The target is methylated-DNA-protein-cysteine methyltransferase, which repairs DNA by removing alkyl groups from guanine. The modelled site spans several helices, the loops beside them and the C-terminal tail, and the binder is a 124-residue nanobody.

Target sequence: MAILNGSCRLDLWYVHVAWQDDLVYRVRFAREGIAGSVPEEILRYCAGRPADLSSLRSIATEGETTFAKIYRAVRAIPCGETVTYGEVARMVGTAPRAVGAAMARNPTPIVVPCHRVVAKAGIGGFSPDLAIKETLLALERRGDVCTLEKRGVNR

Starting nanobody: EVQLVESGGGVVQPGRSLRLSCAASGFLFSYSLMHWVRQAPGKGLEWIGNINYTGSTKYNPSLKSLVTISRDDSTNTLYLQMNSLRAEDTAIYYCARAHYTFDGGVWYSYLDSWGKGTLVTVSS

All structures and binding effects here are model predictions, so experiments might show something different. Nanobody residues are numbered sequentially, not by an antibody scheme. Each trial mutates the working design, the best nanobody so far, and is compared with it.

Q: Trial 1 combines Y31Q and T54S. In CDR1, Y31 lies against target I123, L137 and R141, and its backbone hydrogen-bonds to T82. In CDR2, T54 touches target G80 and R141. How does the pair fare?

A: It is predicted to be harmful, and no reliable pose emerges. Losing the aromatic ring or the threonine methyl may loosen the packing, but their effects cannot be separated.

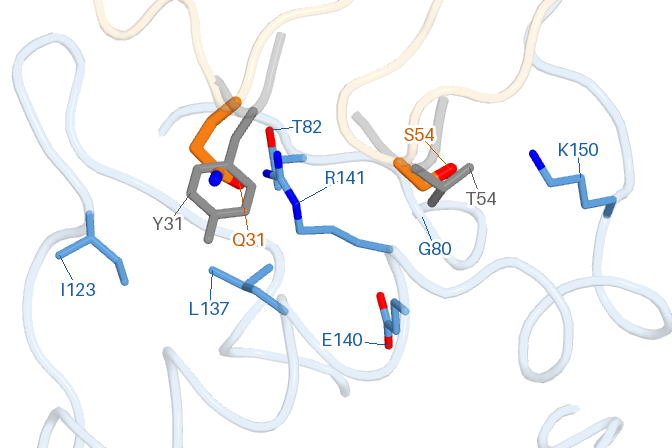
Y31Q and T54S, with old side chains in gray, new ones in orange and target residues, including G80, L137 and R141, in blue. Only one of the repeated predictions is pictured each time, with dashes for its possible hydrogen bonds; a bond that most other predictions lack is treated as absent in the text.

Q: Trial 2 makes Y53K in CDR2. Y53 contacts target G80, E81, T82, L137, E140 and R141, hydrogen-bonding to E140 and, through its backbone, to R141. What does lysine do here?

A: Lysine is expected to reduce affinity, and the complex cannot be modelled with confidence. Despite the nearby glutamates, a flexible cation probably replaces a flat ring poorly.

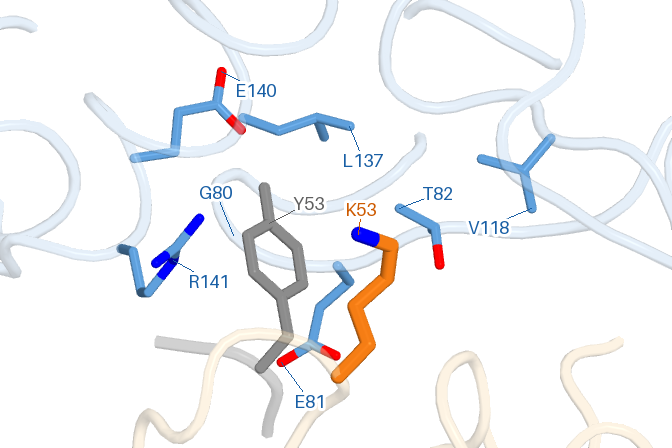
Y53K beside target E81, L137 and E140.

Q: Trial 3 pairs Y53D, at that same tyrosine, with W107F in CDR3. W107 nestles among target A73, A76, I77, V83, V88 and M91, hydrogen-bonds to the A73 backbone and pairs backbones with N154. What follows?

A: The combination is predicted to be harmful, leaving the pose uncertain. Aspartate may repel target E81 and E140, while phenylalanine lacks the indole's hydrogen-bond donor. Either could be responsible.

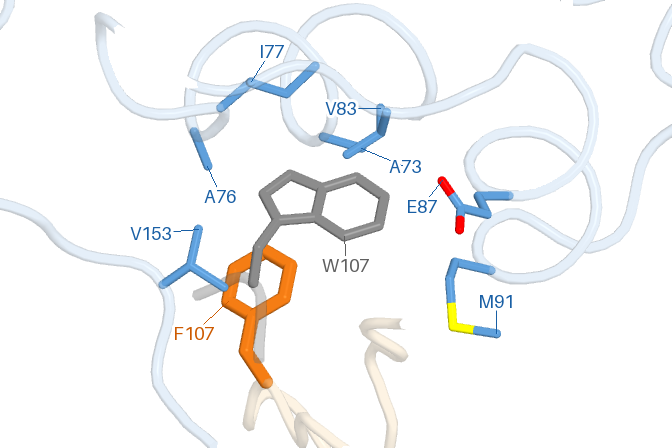
W107F, overlaid on the earlier design's pose, near target A73, I77 and M91.

Q: Trial 4 makes W107A alone, at the tryptophan facing the target's hydrophobic patch around I77 and V83. How does affinity respond?

A: The mutation is expected to reduce it. No dependable pose is found, but a methyl group presumably leaves most of that patch uncovered.

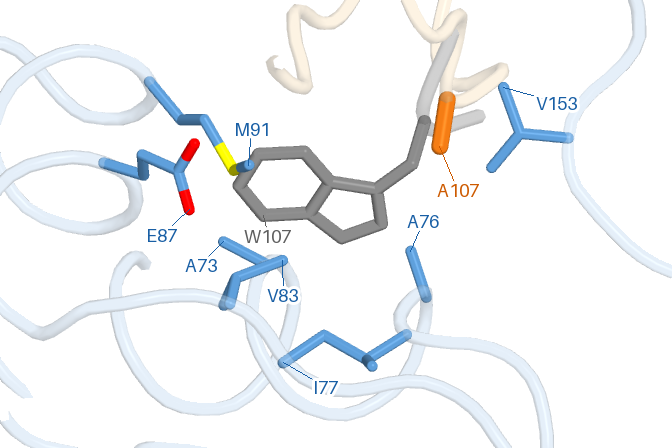
W107A with target A76, I77 and V83.

Q: Trial 5 makes L33S in CDR1, where leucine only grazes target E81. What is the effect?

A: L33S is expected to enhance affinity greatly, and it joins the working design. S33 hydrogen-bonds to target E81, suggesting that a small hydroxyl suits this carboxylate better than a hydrocarbon does. The gain comes even though binder T54 loses contact with target G80, and binder S109 loses one hydrogen bond to the target N154 backbone.

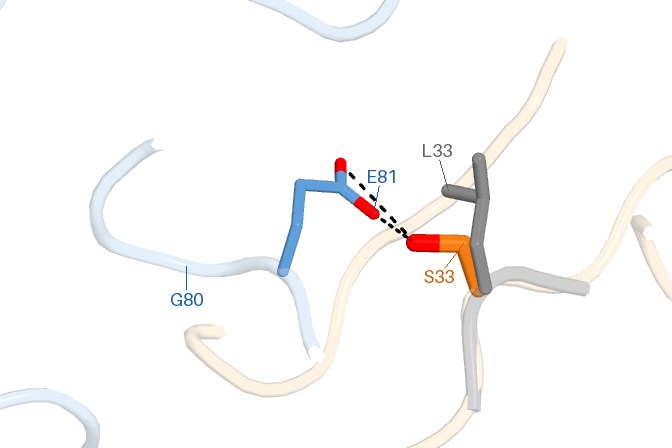
L33S next to target G80 and E81.

Q: Trial 6 makes Y31R, replacing the ring that rests on target I123, L137 and R141. How does arginine compare?

A: It is predicted to be very harmful, with no trustworthy pose. A positive charge probably sits badly between hydrophobic residues and the target's own arginine.

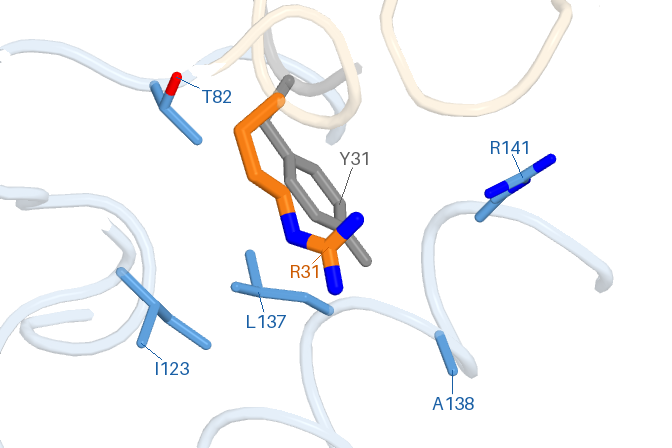
Y31R among target I123, L137 and R141.

Q: Trial 7 combines Y31V and W107H, changing the rings that face target L137 and I77, respectively. What happens?

A: Together they are expected to reduce affinity. V31 keeps only its backbone bond to target T82. H107 leaves the hydrophobic patch for the target's tail, bonding to the V153 backbone and touching R155. Elsewhere, binder S30 and Y53 gain hydrogen bonds while L28 and Y100 lose them. The rearrangement apparently cannot repay the lost aromatic packing.

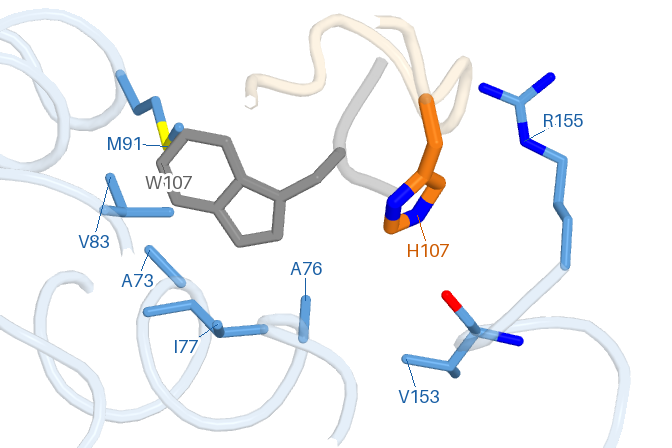
W107H with target I77, V153 and R155.

Q: Trial 8 makes Y53N. In the working design, Y53 touches target G80, E81, T82 and L137 and both contacts and hydrogen-bonds to E140. What does an amide do?

A: Asparagine is predicted to be very harmful, and the nanobody's placement becomes uncertain. It can form hydrogen bonds but is probably too small to bridge the target's loop and helix.

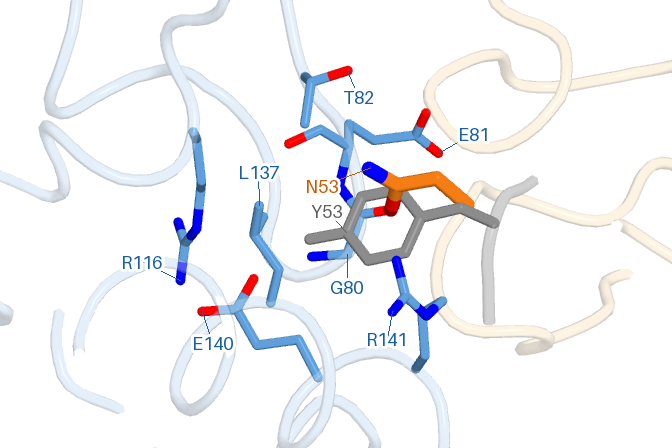
Y53N near target G80, T82 and E140.

Q: Trial 9 makes W107K, where the indole contacts target A76, I77, V83 and M91, among others. What is the result?

A: This is expected to reduce affinity sharply. No convincing pose results, plausibly because lysine brings a charge and little flat surface to a nonpolar patch.

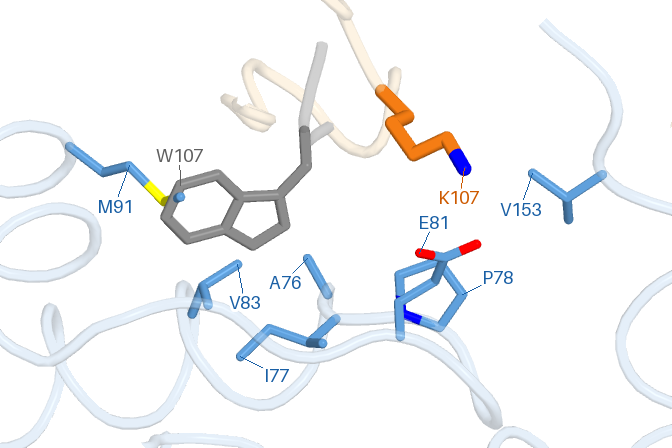
W107K beside target I77, V83 and M91.

Q: Trial 10 makes Y53R, at the ring touching target E81 and E140. How does it fare?

A: Y53R is predicted to be very harmful and yields no reliable complex. Salt bridges are conceivable, but target R141 is also close, and the position seems to prefer an uncharged ring.

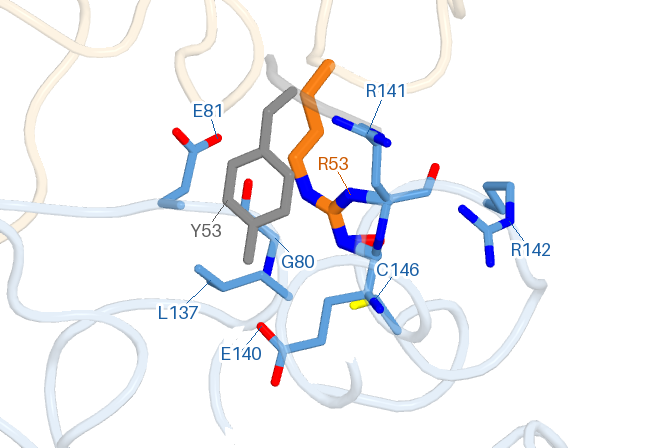
Y53R with target E81, E140 and R141.

Q: Trial 11 combines L28T and T54E. In CDR1, L28 lies against target V118, G122 and I123 and pairs backbones with K120. Binder T54 now touches target R141 and C146. What do the mutations do?

A: They are expected to reduce affinity greatly, and the pose is unresolved. Threonine may cover the hydrophobic loop less well, or glutamate may fit poorly despite the neighboring arginine.

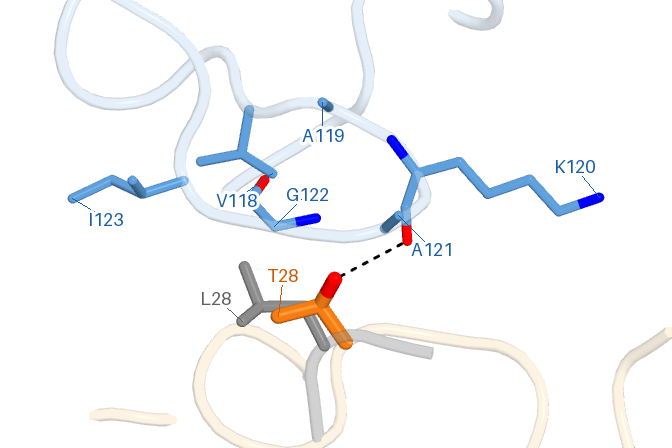
L28T by target V118, G122 and I123.

Q: Trial 12 pairs L28W with Y53F, changing the leucine on target V118 and I123 and the tyrosine bonded to target E140. What is the outcome?

A: The pair is predicted to be helpful, and both join L33S in the working design. W28 touches target V118, A121, G122 and I123, without the K120 backbone bond. F53 retains most of the tyrosine's packing, loses the E140 hydrogen bond and pairs backbones with target G80. Binder Y31 no longer touches target I123. Broader loop coverage may help, and the hydroxyl at 53 looks dispensable, but neither mutation can be credited alone.

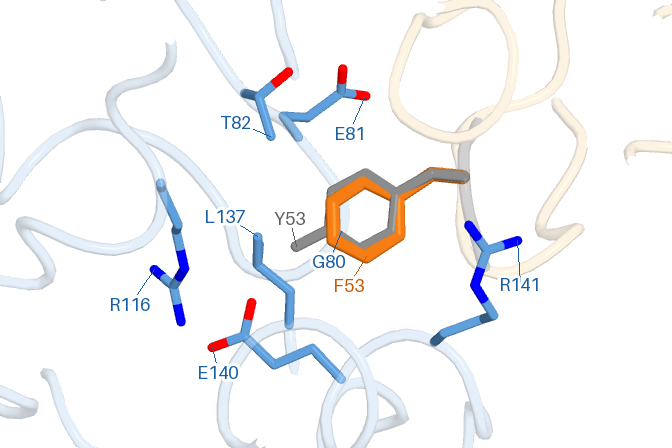
Y53F near target G80, E140 and R141.

Q: Trial 13 combines N52S and W107F. In CDR2, N52 touches target G80 and hydrogen-bonds to its backbone, while binder W107 still covers the hydrophobic patch and bonds to target A73. How do these conservative mutations fare?

A: They are predicted to be very harmful, with no dependable pose. Serine may fall short of target G80, and phenylalanine cannot donate the bond to A73. Their individual costs are unknown.

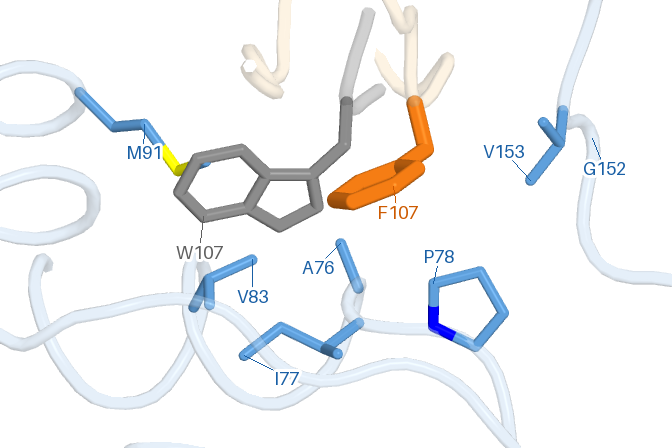
W107F among target A76, I77 and V83.

Q: Trial 14 makes Y31I and Y100I. Y31 now rests on target L137 and R141, hydrogen-bonding to R141 as well as T82. In CDR3, Y100 contacts target V83, E87 and V153, bonding to E81 and, through its backbone, to E87. What follows?

A: The two isoleucines are expected to reduce affinity severely, and the binder cannot be placed reliably. Losing both flat rings and their hydroxyls is a likely cause.

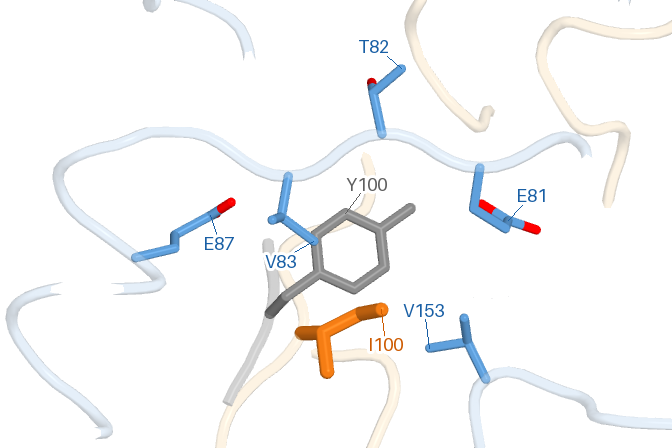
Y100I, overlaid on the earlier design's pose, with target E81, V83 and E87.

Q: Trial 15 makes Y31I alone, at the tyrosine against target L137 and R141. What happens with binder Y100 retained?

A: Y31I by itself is predicted to be very harmful. I31 keeps the backbone bond to target T82 and touches T82 and L137, but loses R141, while binder W28 slips off target A121. Hydrophobicity alone seems insufficient without tyrosine's reach.

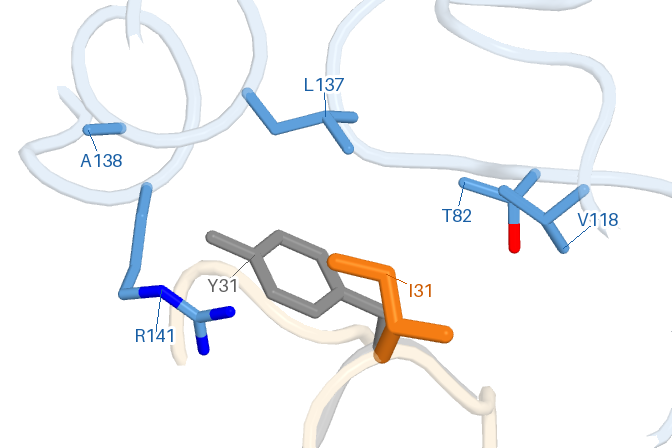
Y31I beside target T82, L137 and R141.

The best design overall comes from trial 12 and carries L28W, L33S and Y53F. It is predicted to bind far better than the starting nanobody, with moderate confidence in its modelled interface.

Final nanobody: EVQLVESGGGVVQPGRSLRLSCAASGFWFSYSSMHWVRQAPGKGLEWIGNINFTGSTKYNPSLKSLVTISRDDSTNTLYLQMNSLRAEDTAIYYCARAHYTFDGGVWYSYLDSWGKGTLVTVSS

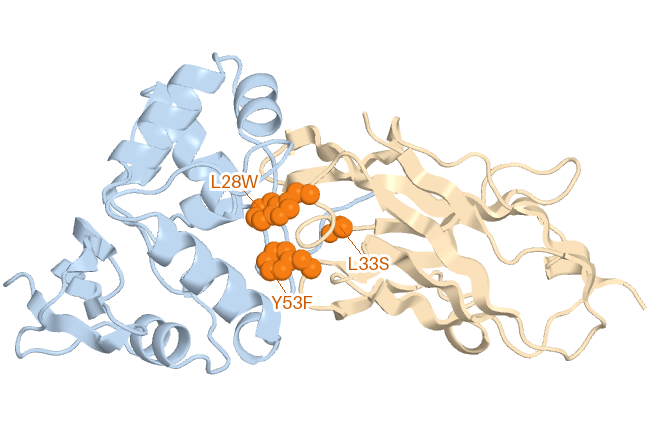
The final complex, with the target in pale blue, the binder in pale orange and the L28W, L33S and Y53F side chains as orange spheres.

Against this target, the predictions favor aromatic packing supported by well-placed hydrogen bonds. The clearest gain is serine at binder position 33, facing target E81. They also favor tyrosine at 31 against target L137 and R141, an aromatic ring at 53 between target G80 and E140, and tryptophan at 107 on the hydrophobic patch around target I77. Tryptophan at 28 is favored together with F53, while the case for keeping binder N52, T54 and Y100 rests on their contacts and on paired mutations. The predictions argue against charged or smaller nonaromatic replacements at 31, 53 and 107, even where a nearby target charge seems to invite a salt bridge.